# Fitting a nanobody to the strands and loops of a cupin domain

A binding site made of β-strands and loops poses a mixed chemical problem: a binder has to cover hydrophobic side chains while finding partners for the backbone groups and carboxylates among them. Here the target is a cupin type-2 domain-containing protein, and the binder is a 120-residue nanobody. All structures and outcomes below are computed predictions, with no experimental test behind them.

Target sequence: MTTLENSVIFDKGELITNDYFIGNAYLKMLVPEDTVYNCPIGNVTFEPGARNNWHIHDGGQILLVTGGTGYYQEEGQPAKLLKEGDVVTIPKDVKHWHGATKDSWFVHLAISTNVELGGTTWLEPVSDEHYDKL

Starting nanobody: QVQLQESGGGLVQPGGSLRLSCAASGFTFSKSNMYWVRQAPEKGLEWVSTIRASGGKTYYKDSVKGRFTVSRDNAKNTLYLQMNSLKPEDAAQYYCATEDPSKFGPVTYRGQGTQVTVSS

Computed backbone of the complex, before any changes:
């Protein structure tokens, strides 16, 4: 079964249709942007093999993994395998990517931090050649 | 409403140069990251270059690094792509792009594009 019907905690949301994801990924905003909390929170679900492009979070980001298995990789570092319960603190100005493994869904909360510093700077796709060697 | 208009495409011989321009309006250009993407026949959109709003730091697809230079003029709301040493594989419709600053699924805006053709 490659389809996640429901998160145990949060809804999958809607298909992401922008140019910066490979494969299918979904987003449900839990805490929207432009609130007094300055801490937008989304529930992000990746289908097996799906991932985002290399990118930078101008103000950093925190990932809380709530299901499945995925990767997180900073430029110049080996990829880290992530599983339910893992926490990733992504520093500002660090080029990185994250997404599902080939065999599993990957679900995480994404918490945007220091949003006054900016949003996301999108870069190149994570090629199949790179991804398949993980 | 975001408006982007590319120009400067054309036909060039291999090894030649072109300079693309993108006129922007309807958003705060100086606070927006800007992108060049391209589309060749039978291919999806391909990322080419990024220039950040703050500091103007630039990033390039490996195959164009050293040949292409992205720049911006915030006073003129204009993005540029200087393309040198053009190769047949660079032939494509070129678009400038930007997005709403949402972190979780930004809406992508692109212009109509400008055609770059490289023929021997």
């Amino acid at each position: 079964m490659t389809t996640l019907e429901n998160s145990v905690i949060f809804d999958k949301g809607e298909l992401i249709t922008n140019d910066y994801f490979i494969g299918n990924a979904y987003l449900k905003m839990l805490v929207p942007e432009d609130t007094v909390y300055n801490c937008p929170i989304g529930n992000v679900t990746f289908e097996p093999g799906a991932r985002n492009n290399w990118h930078i979070h101008d103000g950093g980001q925190i990932l809380l993994v709530t299901g499945g298995t995925g990767y997180y990789q900073e430029e110049g570092q080996p990829a880290k395998l992530l599983k339910e319960g893992d926490v990733v603190t992504i520093p500002k100005d660090v080029k990185h990517w994250h997404g599902a493994t080939k065999d599993s869904w990957f679900v995480h909360l994404a918490i945007s931090t220091n949003v006054e510093l900016g949003g996301t700077t999108w870069l190149e796709p994570v090629s199949d050649e790179h991804y398949d060697k993980l | 409403q975001v408006q982007l208009q590319e120009s400067g495409g054309g036909l060039v011989q291999p090894g030649g140069s072109l300079r693309l321009s993108c006129a922007a309006s309807g958003f705060t250009f100086s606070k927006s990251n800007m992108y060049w993407v391209r589309q060749a026949p039978e291919k999806g959109l391909e990322w080419v270059s990024t220039i950040r709003a703050s500091g103007g730091k630039t990033y390039y697809k490996d195959s164009v690094k050293g040949r292409f230079t992205v720049s911006r003029d915030n006073a003129k709301n204009t993005l540029y792509l200087q393309m040198n040493s053009l190769k047949p594989e660079d032939a494509a419709q070129y678009y400038c792009a930007t997005e709403d600053p949402s972190k979780f699924g930004p809406v992508t805006y692109r212009g109509q594009g400008t055609q770059v053709t490289v023929s021997s």

Numbering runs sequentially along each chain and follows no antibody scheme. In the starting model, binder Asn33, Tyr35 and Thr50 hydrogen-bond to the backbone of the target strand carrying Thr120 and Trp122, while binder Trp47 and Tyr59 rest against target Leu123. Binder Arg52 forms salt bridges with target Asp58 and Asp93, as binder Arg110 does with target Asp19. CDR3 reaches a hydrophobic patch around target Leu27 and Met29.

Each mutant is built on and compared with the reference, the best design so far.

## Around target Tyr20 and Trp122

The first mutant carries E99P in CDR3, where the glutamate only grazes target Tyr20, Thr120 and Trp122. The predicted effect is neutral. Pro99 keeps a faint contact with target Tyr20, and binder Pro106 gains a backbone-to-backbone hydrogen bond with target Asn18. The carboxylate seems to contribute little in this setting, and the starting design remains the reference.

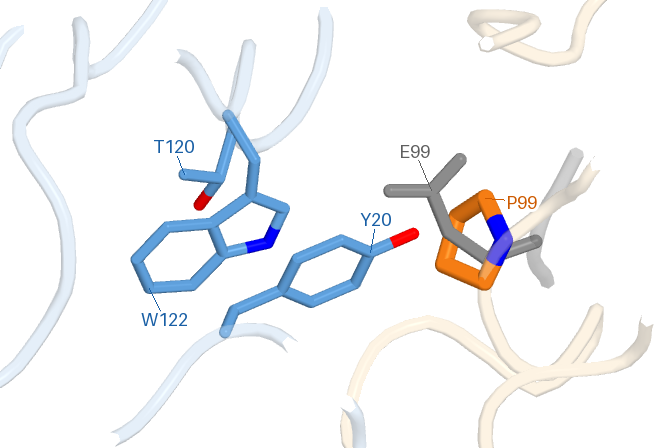
E99P is shown with the old side chain in gray, the new one in orange, and target Tyr20, Thr120 and Trp122 in blue. Throughout, dashed lines are the polar contacts of just the one model drawn; only those that persist from model to model count as bonds in the text.

Y35R and P106S come together. Tyr35 in CDR1 lies against target Trp122 and hydrogen-bonds to its backbone, while Pro106 in CDR3 rests on target Asn18. Predicted binding is essentially unchanged, and neither mutation is kept. Arg35 contacts target Trp122 and Tyr20, with its hydrogen bond now going to the latter. Ser106 touches target Ile16 and pairs its backbone with that of target Asn18. Although a few contacts also appear elsewhere, the new interactions may simply offset those given up.

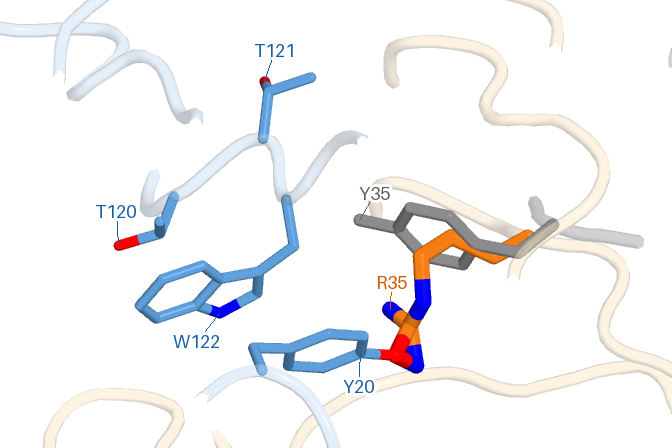
Y35R is shown with target Tyr20, Thr120, Thr121 and Trp122.

G105F puts a ring on a CDR3 glycine that scarcely reaches target Asn18 and Leu27. There is no clear predicted gain or loss, so the glycine stays. Phe105 settles among target Ile16, Phe21, Leu27 and Trp122. These are suitable neighbours for an aromatic ring, and the contacts do not explain the lack of benefit.

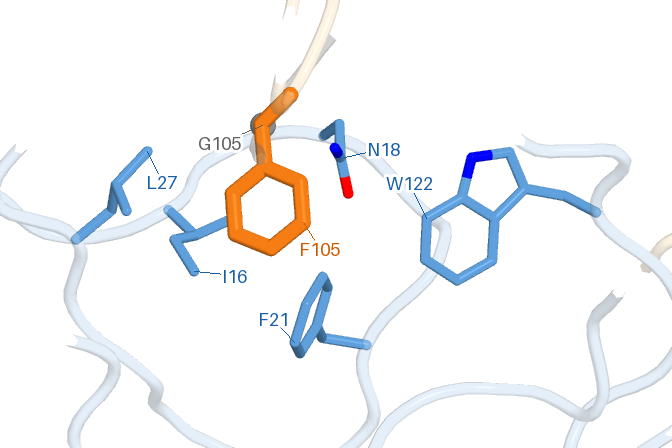
G105F is shown among target Ile16, Asn18, Phe21, Leu27 and Trp122.

## CDR2 against target Leu123

Y59F removes the hydroxyl from a CDR2 tyrosine that leans on target Ile56 and Leu123. The mutant is predicted to bind about as well as the reference and is set aside. Phe59 retains those contacts and adds target Thr121, which suggests that the hydroxyl is dispensable.

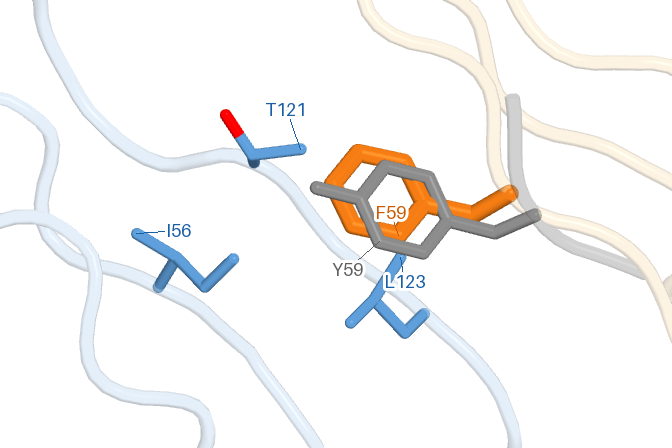
Y59F is shown beside target Ile56, Thr121 and Leu123.

T50L replaces a CDR2 threonine that hydrogen-bonds to the backbone of target Trp122 and touches target Leu123. The mutation is predicted to weaken binding greatly, and Thr50 is retained. No reliable bound arrangement emerges, so the leucine's contacts are unknown. It lacks a hydroxyl, however, and its extra bulk probably crowds a place where the chains approach closely.

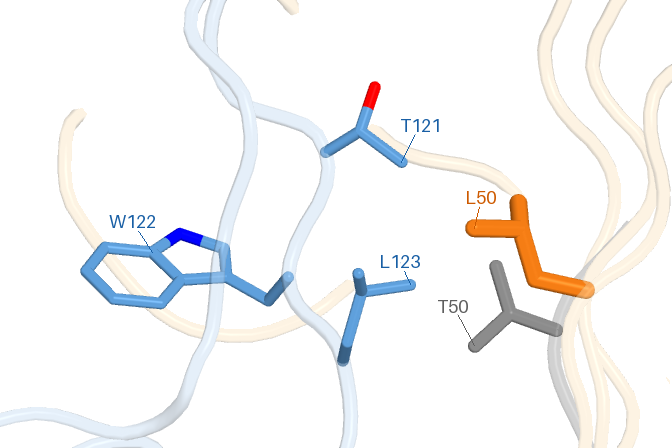
T50L is shown next to target Thr121, Trp122 and Leu123.

## CDR3 and CDR2 across the hydrophobic patches

The next mutant combines P101Y and F104M in CDR3. Pro101 only brushes target Glu33, whereas Phe104 sits against target Leu27, Met29, Pro40, Gly42 and Ala110. The predicted effect is positive, and both mutations enter the reference. Tyr101 now lies against target Glu33, Met104 makes only light contact with target Glu14, Leu27 and Met29, and binder Glu99 gains a hydrogen bond to target Trp122. Exchanging a proline and a rigid ring may let the loop settle differently, but this mutant cannot assign the credit to either change.

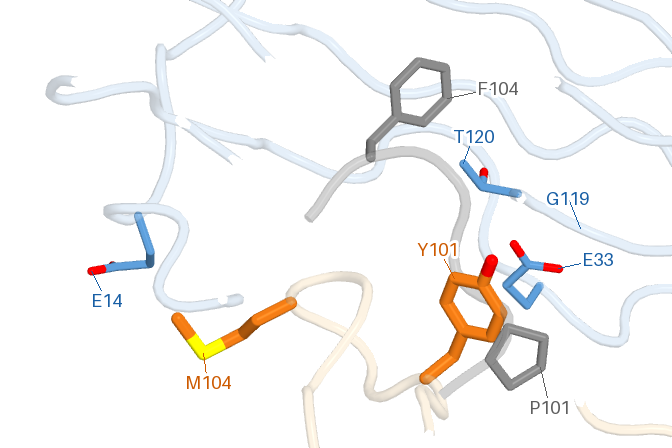
P101Y and F104M are shown with target Glu14, Glu33, Gly119 and Thr120, the old binder laid onto the new pose.

Y59W is paired with T108L. In the reference, Tyr59 of CDR2 covers target Ile56 and Leu123, and Thr108 of CDR3 touches target Asn18. The result is a large predicted loss, and the pair is dropped. Trp59 keeps the tyrosine's partners and adds target Thr121, against which binder Arg52 no longer packs. Leu108 spreads over target Asn18, Asp19 and Tyr20, and binder Leu45 also meets that aspartate. The indole may displace the arginine, or the leucines may shield a carboxylate from water; the effects cannot be separated.

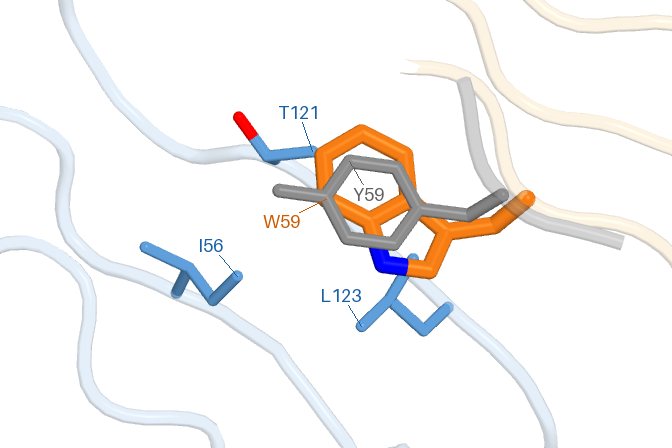
Y59W is shown with target Ile56, Thr121 and Leu123.

G105Y changes the CDR3 glycine, which in this reference just skims target Leu27 and Met29. Predicted binding stays level, and the mutation is not carried forward. Tyr105 contacts target Ile16, Phe21, Leu27 and Trp122. The backbones of binder Met104 and Pro106 gain hydrogen bonds to target Glu33 and Asn18, respectively, while binder Glu99 switches its hydrogen bond from target Trp122 to Tyr20. Rearranging the loop may cost about as much as the ring provides.

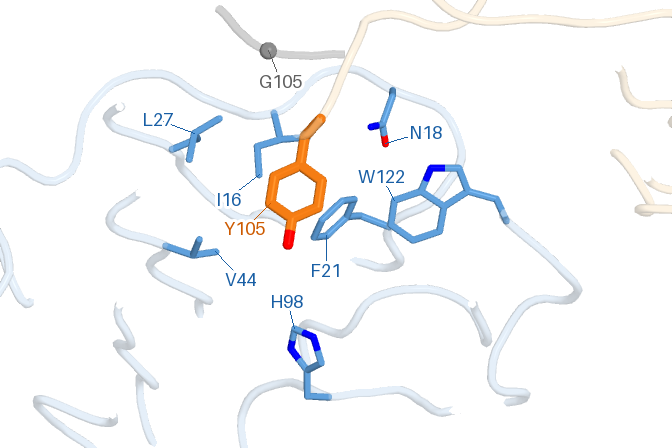
G105Y is shown near target Ile16, Phe21, Leu27 and Trp122, with the old binder laid onto the new pose.

Y59I puts a branched aliphatic side chain in place of the CDR2 ring that rests on target Ile56 and Leu123. The predicted effect is strongly negative, so Tyr59 stays. The mutant cannot be placed on the target with confidence. Since phenylalanine is tolerated here, the position probably needs the reach and flat face of a ring as well as hydrophobicity.

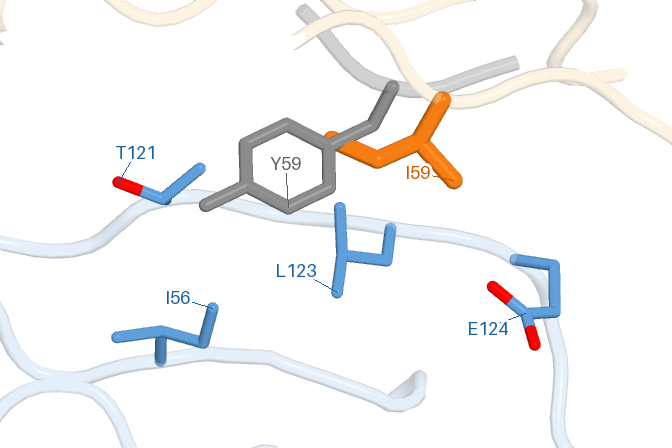
Y59I is shown with target Ile56, Thr121, Leu123 and Glu124.

S54G trims a CDR2 serine that has no persistent contact with the target. It makes no appreciable difference to predicted binding, and the reference stands. Gly54 also finds no steady partner, as expected for a position outside the working interface.

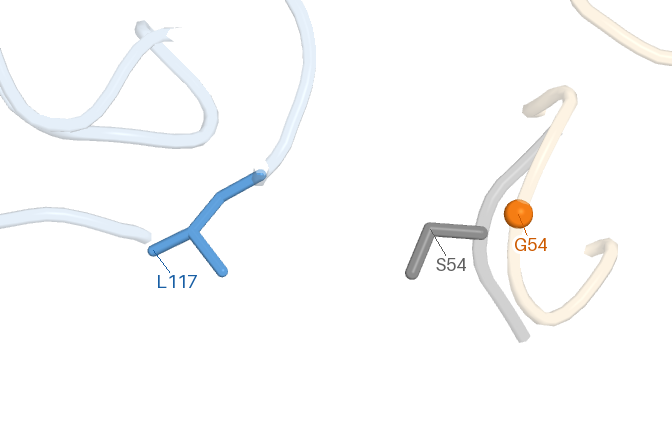
S54G is shown with target Leu117.

## From the target's Asn18 loop to Met29 and Ile56

V107P alters a CDR3 valine that makes no lasting contact with the target. It is predicted to strengthen binding, and this mutant becomes the reference. Pro107 itself only grazes target Asn18. Nearby, binder Met104 closes onto target Leu27 and gains a backbone hydrogen bond to target Glu33, while binder Glu99 trades its bond to target Trp122 for one to Tyr20. Proline restricts backbone rotation, so it probably helps by holding CDR3 in a shape that presents its neighbours well.

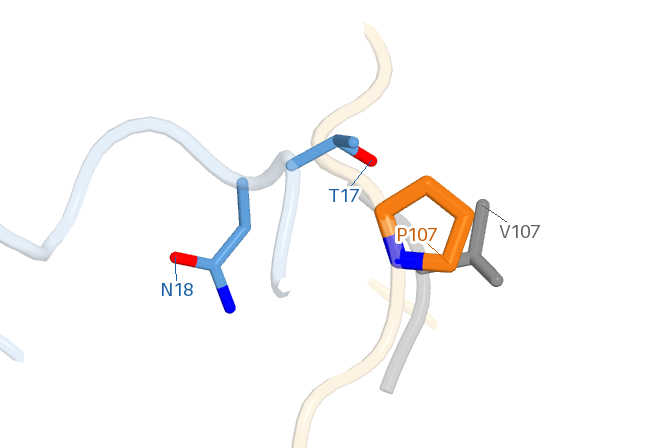
V107P is shown beside target Thr17 and Asn18.

G105D introduces a charge where the CDR3 glycine now lightly touches target Ile16, Asn18 and Leu27. This gives a predicted loss and is not kept. Asp105 contacts target Ile16 and hydrogen-bonds to target Asn18, but the backbone of binder Pro106 loses its own bond to that asparagine. Binder Thr108 gives up its hydrogen bond and packing with target Asp19 and meets target Tyr20 instead. A carboxylate is likely costly in these largely nonpolar surroundings, and it appears to disturb the adjoining polar contacts.

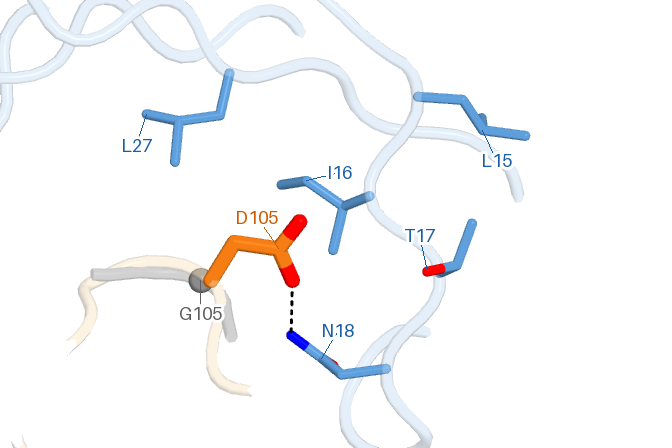
G105D is shown with target Leu15, Ile16, Thr17, Asn18 and Leu27.

M104F restores the starting residue at this CDR3 position. Met104 currently lies against target Leu27, Met29, Pro40 and Ala110, with its backbone bonded to target Glu33. Binding is predicted to weaken sharply, and the methionine stays. Phe104 keeps the backbone bond and most of the packing, losing target Pro40 while adding Glu33 and Gly42. Such similar contacts do not explain the size of the loss, though a flexible thioether may fit this loop shape better than a rigid ring. The comparison isolates a preference for methionine when binder Tyr101 and Pro107 are present.

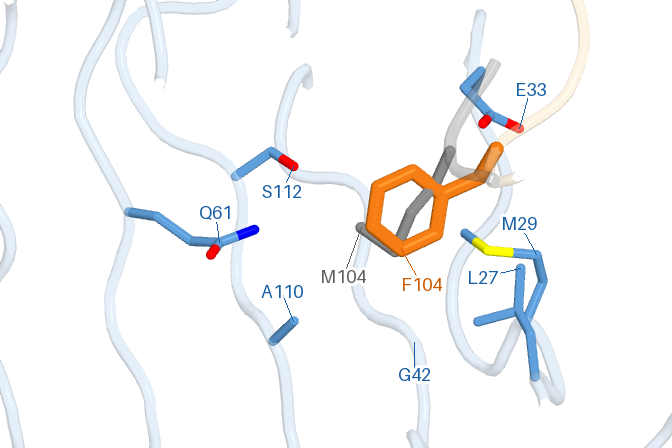
M104F is shown among target Leu27, Met29, Glu33, Gly42 and Ala110.

Y59R exchanges the CDR2 tyrosine over target Ile56 and Leu123 for a long, positively charged side chain. A large predicted loss follows, leaving the reference as it is. The modelled complex is too uncertain to read contacts from. Arginine probably makes a poor substitute for a compact, neutral ring on this aliphatic patch.

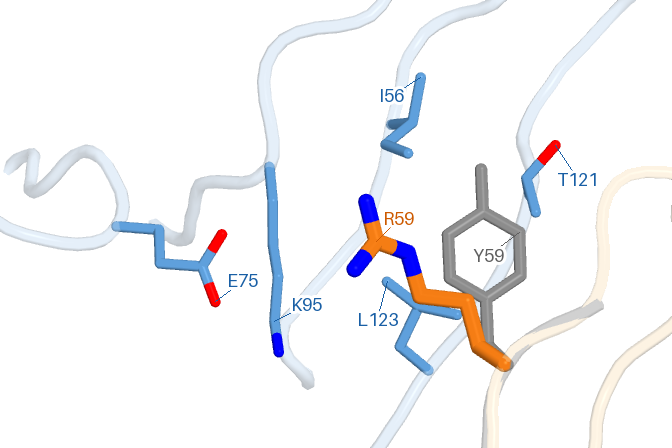
Y59R is shown with target Ile56, Glu75, Lys95, Thr121 and Leu123, the mutant laid onto the earlier design's pose.

G105Y is now made in the reference containing Pro107, where the glycine has only glancing contacts with target Ile16, Asn18 and Leu27. The outcome is a predicted gain, and the mutation is kept. Tyr105 nestles against target Ile16, Phe21 and Trp122, while binder Glu99 loses its hydrogen bond to target Tyr20. Only V107P separates this background from the one where G105Y is neutral, which suggests that the proline prepares the loop to benefit from the ring.

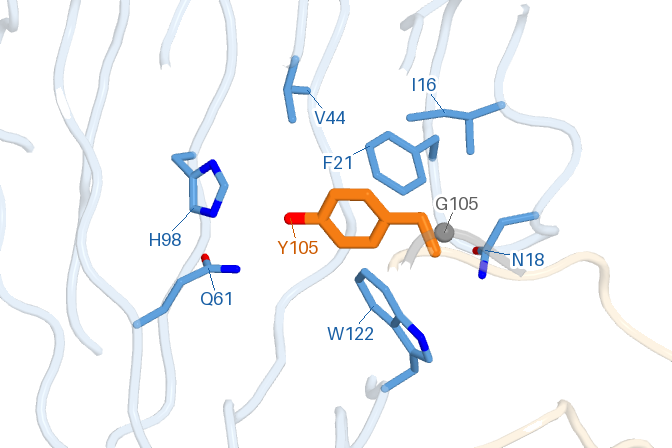
G105Y is shown with target Ile16, Asn18, Phe21, Val44, Gln61, His98 and Trp122.

## The whole interface

The best design of the series carries P101Y, F104M, G105Y and V107P, all in CDR3. It shows a large predicted gain over the start, and its interface is modelled with confidence.

Final nanobody: QVQLQESGGGLVQPGGSLRLSCAASGFTFSKSNMYWVRQAPEKGLEWVSTIRASGGKTYYKDSVKGRFTVSRDNAKNTLYLQMNSLKPEDAAQYYCATEDYSKMYPPTYRGQGTQVTVSS

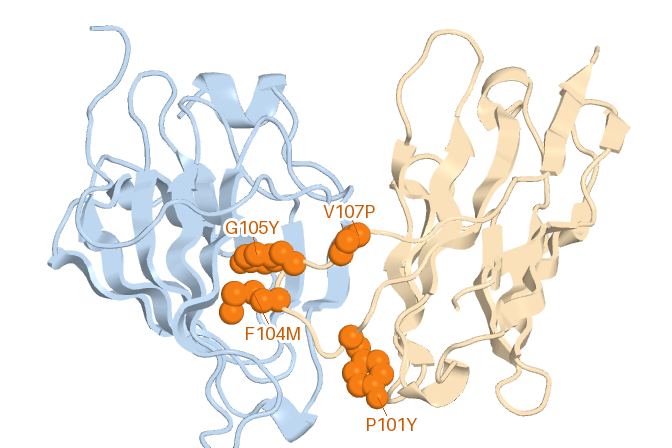
The final complex is shown with the target in pale blue, the binder in pale orange, and side chains that differ from the start as orange spheres.

The predictions favor a binder that hydrogen-bonds to the target strand from Thr120 to Trp122, here through Asn33, Tyr35 and the small, polar Thr50. They favor tyrosine or phenylalanine at binder position 59, which shares target Leu123 with binder Trp47. Binder Arg52 and Arg110 pair with the target's aspartates in both the first and final models, although no mutant tests them.

In CDR3, the preferred combination is a flexible, hydrophobic Met104 over target Leu27 and Met29, an aromatic Tyr105 against target Ile16, Phe21 and Trp122, and Pro107, which probably shapes the loop. Binder Tyr101 accompanies them, but its own contribution is unresolved. Binder Glu99, Thr108 and the Pro106 backbone supply hydrogen bonds to the target loop at Asn18 and Asp19.

On the binder, the predictions argue against leucine at 50, isoleucine or arginine at 59, Trp59 combined with Leu108, aspartate at 105, and phenylalanine at 104 once Tyr101 and Pro107 are in place. Added contacts alone do not ensure a predicted gain, and the ring at 105 is favored only where the surrounding loop supports it.